Target, a DUF4325 domain-containing protein from Fusobacterium: MKIKVFEIIGGQFAVSAEKGKTLYDSIVKNISLGEIPIILDFEGIEMTISTFFNLAYGELFKDYTEEEVEKLVKFENAKEISLSQIKQVKINALKLYRRGVD

Starting binder, an antibody Fv: VH: QVQLQHSGGGLEQPGGSLRISCAASGFTGPFPISSWVRQAPGKGLQWVSTIIDDDDSPHYADSVRGRFTVSRDTSKNMVYLQMNSLRVEDTALYYCVKTYGLRQFWGQGTLVTVSS VL: DIQMTQSPATLSVSPGETVTLSCRASQSNTYSVAWYRHKAGQAPMILVSGIFPRSSGAPARFSGSGYGTEFTLTITSLQSEDFAVYYCLQHSNGLYTFGQGTKVEVK

This is the structural model for those sequences.
């Protein structure tokens, strides 16, 4: 299932927790429908911040292991700075939610 | 602990109507997906309908389309199945199923019997 | 619509055996096949959910596999609670199709 992030958050700026929550809810909905893996397409997104990814992506590690999240969610057309933010958000989320045991 | 409680059900005549419902407790978020699955005596599981949180067009199995209507009340964490123009073949144990991500929660079911 | 065909219809086996149940989809489906165990008098239990070989909380003896139109559930070292009916499920775009079930019974 390909999700156009631009359409889900309604614009080019992924710069708030609220927009992150909106994308998170869309991801969980598609997992619930069995429309997996989910491909997040960042075409048209001009700016992202770590707060956005903490909600959109980092929260998944609360319910799913690292291996599960890596199979459920894929990224396309993300800028290098966004990929760096995603990587750091994952590291922090694993420490917060998956410490010790998966 | 998530629990799904059924209500409604019982005996009805062919051509009659029943409404069954399902309430969730022990879960604070909305469920994106709620479904009805039934099992007729001596038969396997059969999907009946699905309602999606933000979809105006619920989904129905061909055998019930036009006769059954699925709906929800998010404020009461309830899902409903309005069953009209009942037929004998609608006799079954009806399960409520709620899905959140990879997790599914099943109720114990409510029996609907349609006979003359 | 997609049809799901399970085989065998009935399987007679002894406790401790390893069994493999089969499910064939009428159309290709890589990611949307789930497996359920249904014991009489209880709600069905999900064992496998889509792309994962086993659902979280399911016993380790259950493993799902498959690609395209062919899907399997393997049960290693059958326990007493595993004598039940098993269903595969496919879904796409909010439409769901169960297989007709495989009954696993004690020999």
């Amino acid at each position: 299932m390909k999700i156009k992030v631009f359409e889900i958050i309604g614009g080019q700026f992924a710069v708030s927790a609220e927009k992150g929550k909106t994308l998170y809810d869309s991801i969980v909905k598609n997992i619930s429908l069995g429309e997996i893996p989910i491909i997040l397409d960042f075409e048209g997104i001009e700016m992202t911040i770590s707060t956005f990814f903490n909600l959109a992506y980092g929260e998944l590690f609360k319910d799913y292991t690292e291996e599960e999240v890596e199979k459920l969610v894929k990224f396309e057309n993300a800028k290098e700075i966004s990929l760096s933010q995603i990587k750091q958000v994952k590291i922090n989320a694993l420490k917060l939610y998956r410490r010790g045991v998966d | 602990q998530v629990q799904l409680q059924h209500s409604g059900g019982g005996l009805e005549q062919p051509g009659g109507s029943l409404r069954i419902s399902c309430a969730a407790s022990g879960f604070t978020g909305p469920f994106p997906i709620s479904s009805w699955v039934r099992q007729a005596p001596g038969k396997g599981l059969q999907w009946v309908s699905t309602i999606i949180d933000d979809d105006d067009s619920p989904h129905y199995a061909d055998s019930v389309r036009g006769r059954f209507t699925v709906s929800r009340d998010t404020s009461k964490n309830m899902v409903y199945l309005q069953m009209n123009s009942l037929r004998v073949e609608d006799t079954a144990l009806y399960y409520c199923v709620k899905t959140y991500g990879l997790r599914q929660f099943w109720g114990q079911g409510t029996l609907v019997t349609v006979s003359s | 619509d997609i049809q799901m065909t399970q085989s065998p219809a009935t399987l007679s086996v002894s406790p401790g055996e390893t069994v493999t149940l089969s499910c064939r989809a009428s159309q290709s489906n890589t990611y949307s096949v789930a497996w359920y165990r249904h014991k009489a008098g209880q709600a069905p239990m999900i064992l496998v959910s889509g792309i994962f070989p086993r659902s979280s909380g399911a016993p380790a003896r259950f493993s799902g596999s498959g690609y395209g139109t062919e899907f399997t559930l393997t049960i290693t070292s059958l326990q007493s609670e595993d004598f039940a009916v098993y269903y595969c499920l496919q879904h796409s775009n909010g439409l769901y199709t169960f297989g007709q079930g495989t009954k696993v019974e004690v020999k």

The site is mostly helical. In the starting design, heavy P32, I33, I52 and D54 gather around target K29, S32 and L33. In CDR-H3, the backbone of heavy G101 hydrogen-bonds to target S32, and heavy L102 lies against target I31, Y64 and L72. Light F52 rests on target K71 and L72.

Binder residues are marked heavy or light and numbered sequentially along each chain, not by an antibody scheme. Each round modifies the best design so far, the incumbent. All structures and outcomes here are computed predictions, not measurements.

## Round 1

With heavy G101R and light F52Y introduced, predicted affinity falls sharply. The variant cannot be placed reliably on the target, so the fate of the heavy G101 hydrogen bond and the light F52 packing is unknown. Neither change can be singled out, and both are dropped.

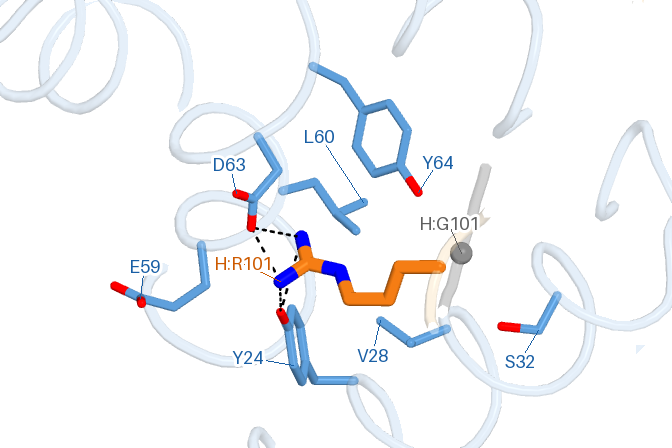
Heavy G101R near target V28, S32 and Y64, with the old side chain gray, the new one orange and target residues blue. In every panel, a dashed line is a polar contact in that particular model; the description keeps to bonds found in a majority of the models.

## Round 2

Heavy R103P with light S52 in place of light F52 loses to the incumbent by a wide margin in predicted binding. Heavy R103 only grazes target D63, while light F52 covers target K71 and L72. Light F52S removes that aromatic surface and proline may distort CDR-H3, but the variant yields no dependable structure in which to check either idea.

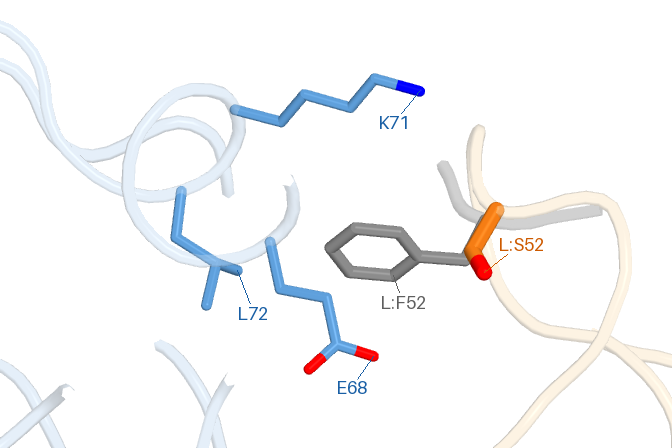
Light F52S beside target E68, K71 and L72, with the variant laid onto the earlier design's pose.

## Round 3

If we introduce light T30G and light S92K, we see tighter predicted binding, and the pair is carried forward. Neither position holds a lasting contact with the target before or after, so the contacts do not explain the gain. An indirect effect on loop shape or charge is possible.

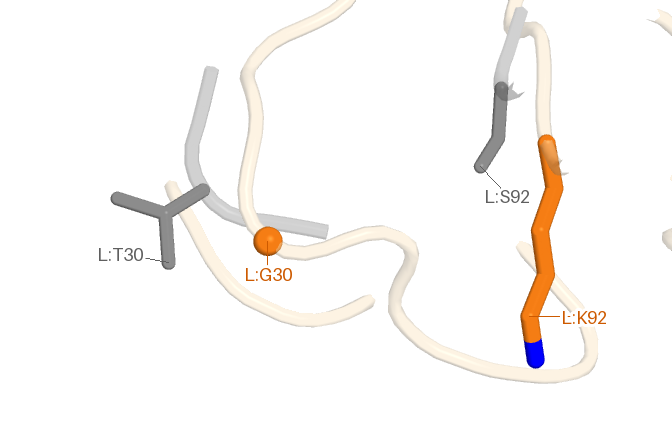
Light S92K and light T30G, with the old binder laid onto the new pose and no target residue near enough to draw.

## Round 4

Should the binder carry heavy G101S, its expected affinity drops steeply. The glycine backbone hydrogen-bonds to target S32, and with serine no trustworthy complex emerges. Glycine adopts backbone angles that other residues find costly, so the loop may depend on that freedom. The incumbent stays.

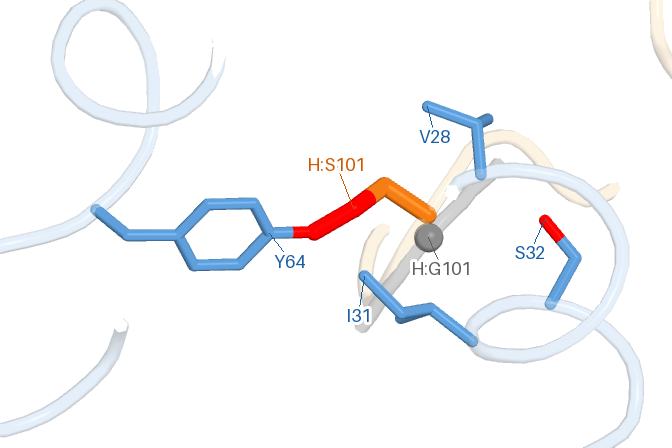
Heavy G101S among target V28, I31, S32 and Y64.

## Round 5

If light P53H is introduced, modelled binding improves, and the variant becomes the incumbent. Proline has no lasting contact here, whereas histidine lies against target Y64 and E68 and hydrogen-bonds to the latter. A polar ring plausibly suits a patch that pairs an aromatic group with a carboxylate.

Neighbors adjust too. Light F52 trades target I36 for E68, light S32 meets target G34, and light N93 gains a backbone hydrogen bond with target L33, while light Y31 leaves target E35.

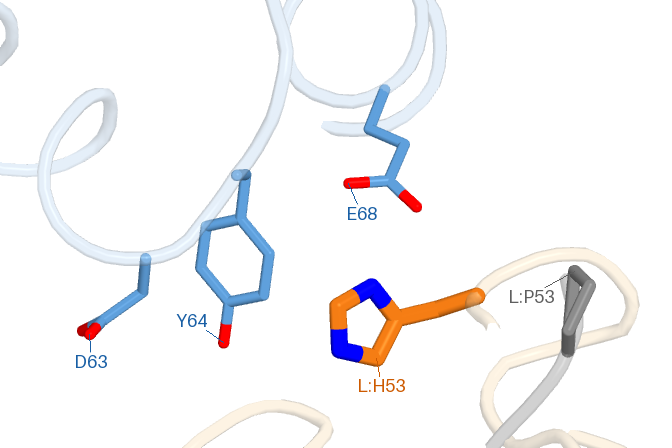
Light P53H with target D63, Y64 and E68.

## Round 6

Next to the incumbent, the heavy I33N variant is predicted to bind far worse. Isoleucine sits against target S32 and L33, and the asparagine variant has no reliable placement. A polar amide is probably a poor substitute for hydrocarbon against the target's leucine.

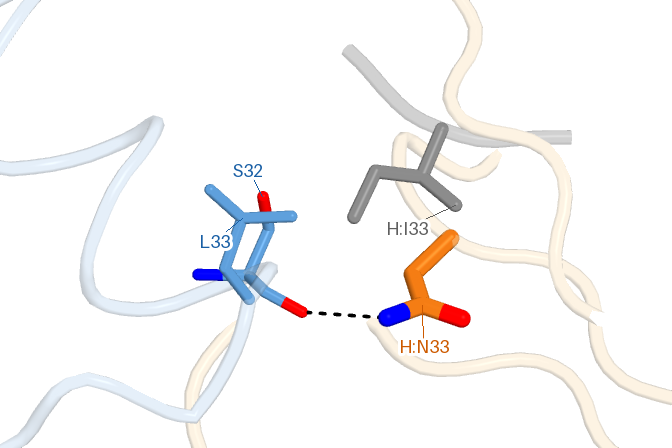
Heavy I33N facing target S32 and L33.

## Round 7

With heavy Y100K and heavy G101Q introduced, computed affinity falls. Heavy Y100 covers target V28, but the lysine merely brushes target S32. The glutamine keeps the backbone bond to target S32, takes over the contact with target V28 and hydrogen-bonds to target Y64.

Although the light chain gains contacts, heavy P32 and heavy T99 both come away from target S32. Losing that packing and the tyrosine ring may outweigh the additions.

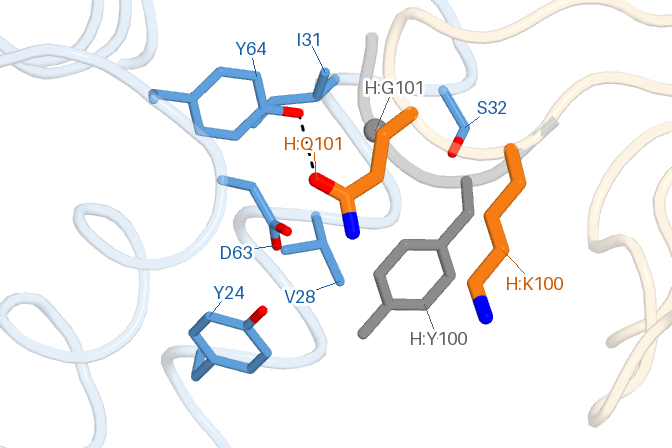
Heavy G101Q and heavy Y100K near target Y24, V28, S32 and Y64.

## Round 8

Heavy D54W with heavy G101L versus the incumbent: the predicted advantage goes to the incumbent. Tryptophan replaces a salt bridge to target K29 with packing on target K29, S32 and L33. Leucine retains the backbone bond to target S32 and reaches target V28, I31, D63 and Y64.

Heavy F31 joins the interface, but heavy P32 loses its packing and heavy I33 leaves target S32. The added bulk may be displacing a better fit.

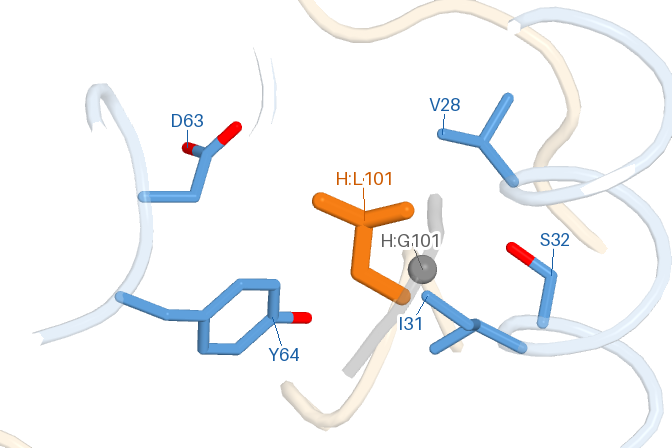
Heavy G101L among target V28, I31, S32, D63 and Y64.

## Round 9

If we introduce heavy P32Q, we see looser modelled binding. Proline touches both target K29 and S32, and glutamine keeps only the latter. The compact ring probably fits this helix surface better, and may also hold CDR-H1 in shape.

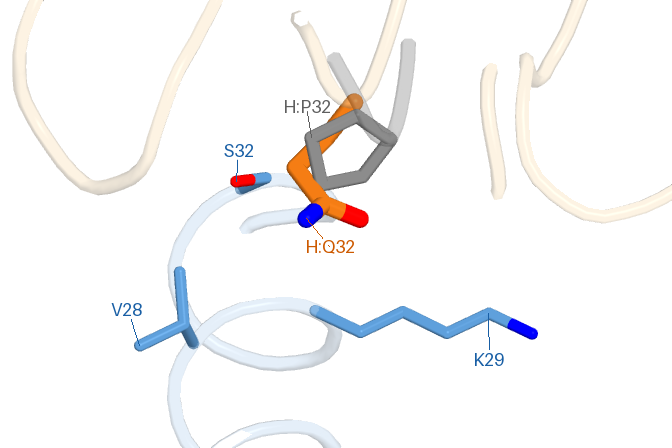
Heavy P32Q beside target V28, K29 and S32.

## Round 10

Should the binder carry light Y31S and light N93I, its predicted affinity holds about steady, and the incumbent stays. Light position 31 only skims target G34 with either residue. Light position 93 bonds to target L33 backbone to backbone, which may be why the side chain can be exchanged. New packing of light H91 on target L33 brings no evident net benefit.

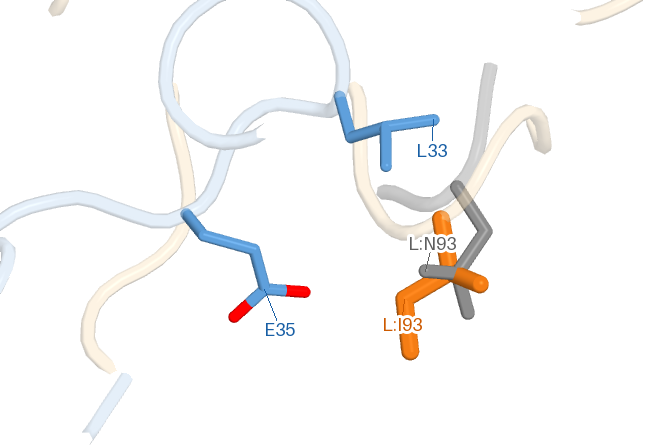
Light N93I near target L33 and E35.

## Round 11

If heavy I33P and light H91F are introduced, computed binding weakens greatly. The proline still meets target S32 and L33, and the phenylalanine rests on target G34, which histidine only grazes. However, heavy P32 loses its hold on target K29 and S32, and the salt bridge to that lysine passes from heavy D54 to heavy D53. Consecutive prolines may reshape CDR-H1, though the two changes cannot be separated.

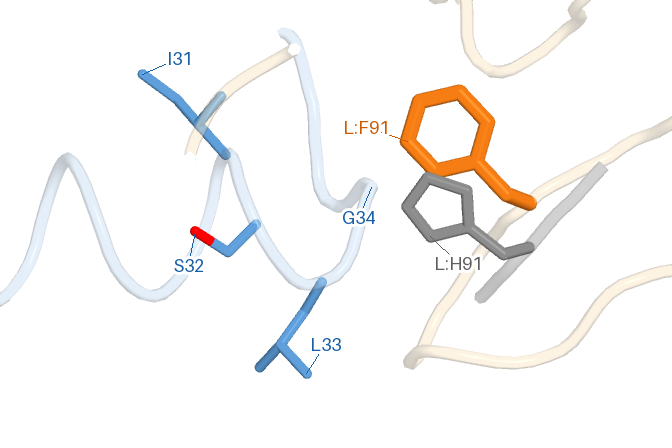
Light H91F with target I31, S32, L33 and G34.

## Round 12

Next to the incumbent, the variant with heavy I33V and light Y31K is expected to bind worse. Valine preserves the contacts with target S32 and L33, and lysine turns a marginal position into a salt bridge with target E35.

The binder shifts, however. It picks up contacts such as light I51 on target I36, while light H53 loses its packing on target Y64 and its hydrogen bond to target E68. The new contacts apparently do not repay those losses.

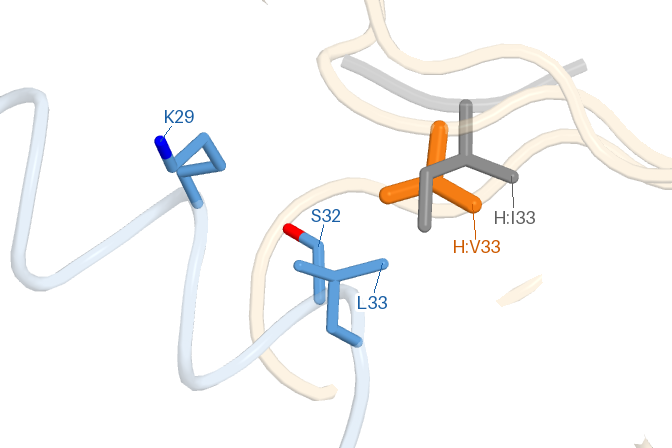
Heavy I33V beside target K29, S32 and L33.

## Round 13

With heavy G29R and light N29I introduced, predicted affinity rises, and both changes enter the incumbent. Where glycine has no lasting contact, arginine lies along target Y24 and forms a salt bridge with target D25. Its long, positively charged side chain suits an aromatic ring next to an acid.

Light position 29 stays off the target, so the arginine is the likelier contributor, although it is not tested alone. Elsewhere, light Y31 gains target I36 and light S32 loses its packing on target G34.

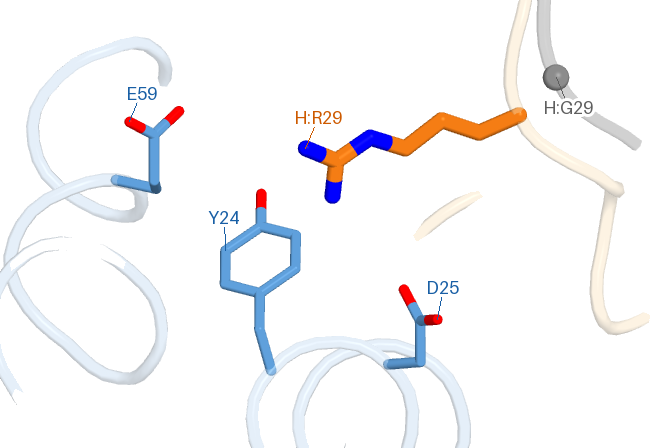
Heavy G29R with target Y24, D25 and E59.

## Round 14

Heavy R29S with light H53D versus the incumbent: a large predicted advantage to the incumbent. Serine gives up both target Y24 and D25. Aspartate still touches target E68, but loses the hydrogen bond and the contact with target Y64, and sets one negative charge beside another. The binder shifts, and light F52 leaves target E68 and K71. Lost contacts and repulsion probably both contribute.

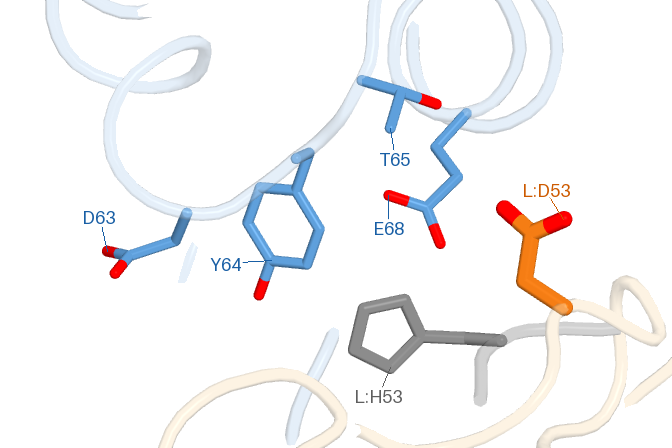
Light H53D near target D63, Y64, T65 and E68.

## Round 15

If we introduce heavy P32G and light R54V, we see much looser predicted binding. Glycine loses the proline's contacts with target K29 and S32. Light position 54 hardly reaches target E68 with either residue, yet neighboring light H53 loses its packing on target Y64 and its bond to target E68. Both chains are disturbed, so either change could be responsible.

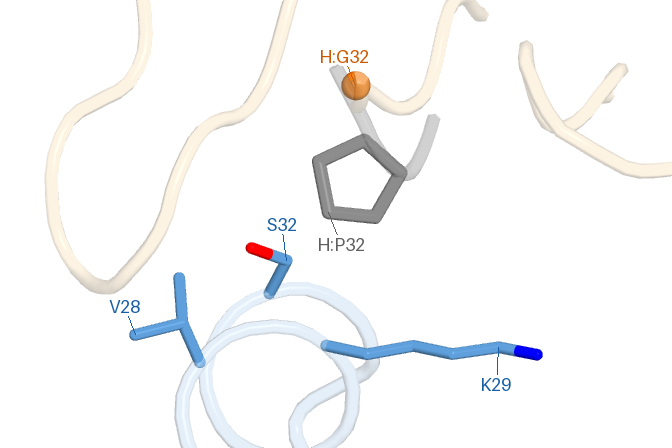
Heavy P32G beside target V28, K29 and S32.

## Round 16

Should the binder carry light N93G, its modelled affinity is about unchanged, and the change is not kept. In this incumbent the asparagine only brushes target L33 and E35, while glycine hydrogen-bonds to both through its backbone. The salt bridge from heavy R29 to target D25 is lost, which may cancel the gain.

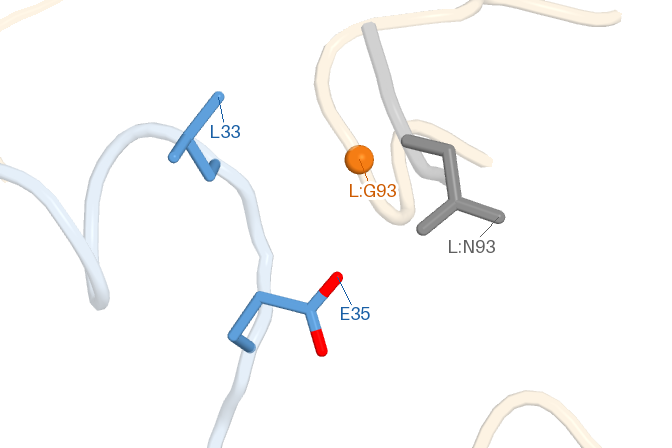
Light N93G with target L33 and E35.

## Round 17

If heavy I33W is introduced, predicted binding weakens severely. Isoleucine fits against target S32 and L33, but tryptophan leaves no credible model of the complex. Together with the asparagine result, this suggests that the position needs the right size and shape as well as a nonpolar side chain.

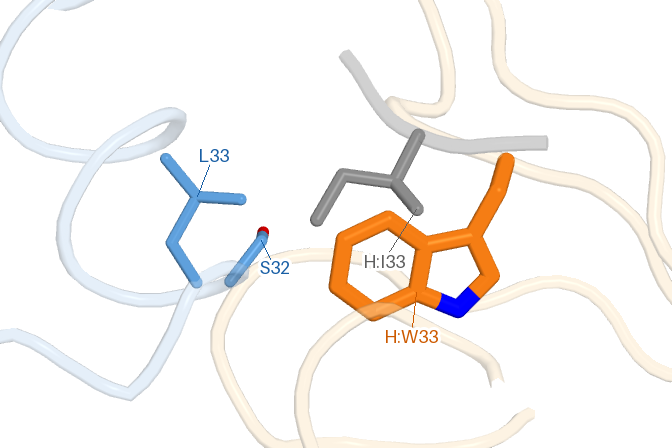
Heavy I33W facing target S32 and L33.

## Round 18

Next to the incumbent, the variant with heavy I52V and light N93G is predicted to bind about equally well, so the incumbent stays. The shorter valine reduces the packing on target L33 to a glancing touch, and glycine again adds backbone bonds to target L33 and E35. Since light N93G alone is also neutral, trimming heavy I52 seems to cost little.

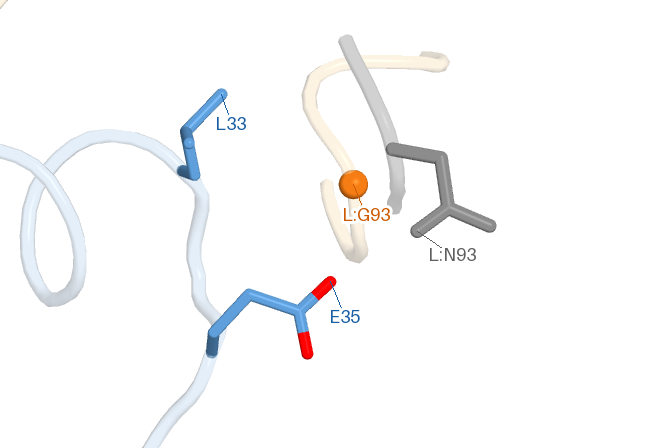
Light N93G in this paired variant, near target L33 and E35.

## The final design

The best design is the round 13 variant, which is predicted to bind far better than the start. It carries heavy G29R together with light N29I, T30G, P53H and S92K.

Final sequence: VH: QVQLQHSGGGLEQPGGSLRISCAASGFTRPFPISSWVRQAPGKGLQWVSTIIDDDDSPHYADSVRGRFTVSRDTSKNMVYLQMNSLRVEDTALYYCVKTYGLRQFWGQGTLVTVSS VL: DIQMTQSPATLSVSPGETVTLSCRASQSIGYSVAWYRHKAGQAPMILVSGIFHRSSGAPARFSGSGYGTEFTLTITSLQSEDFAVYYCLQHKNGLYTFGQGTKVEVK

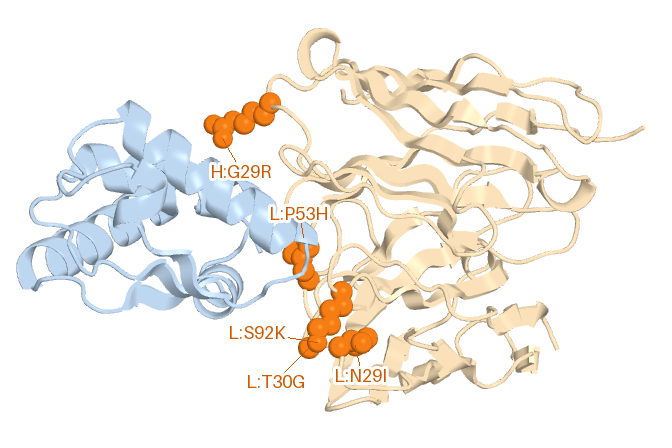
The whole final complex, with the target pale blue, the binder pale orange and side chains that differ from the start as orange spheres.

## What this target wants

The predictions favor a compact fit around target V28 to L33. That means proline at heavy 32, a medium-sized branched hydrophobic residue at heavy 33, with isoleucine the best of those tried, and glycine at heavy 101, its backbone bonded to target S32. Heavy Y100 covers target V28, and heavy L102, never varied, spans target I31 and Y64.

On the flanks, they favor side chains that complement an acid beside a tyrosine: histidine at light 53 for target Y64 and E68, and probably arginine at heavy 29 for target Y24 and D25. Heavy R103 pairs with target D63 and light F52 rests on target E68 and K71, though neither is tested alone. Light 93 tolerates varied side chains, and heavy 52 appears to accept a shorter one.

The predictions argue against replacing heavy P32 or heavy G101, putting a polar or bulky residue at heavy 33, or, on less direct evidence, facing target E68 with an acid. Added contacts tend not to help when they come at the cost of the packing at heavy P32 or light H53.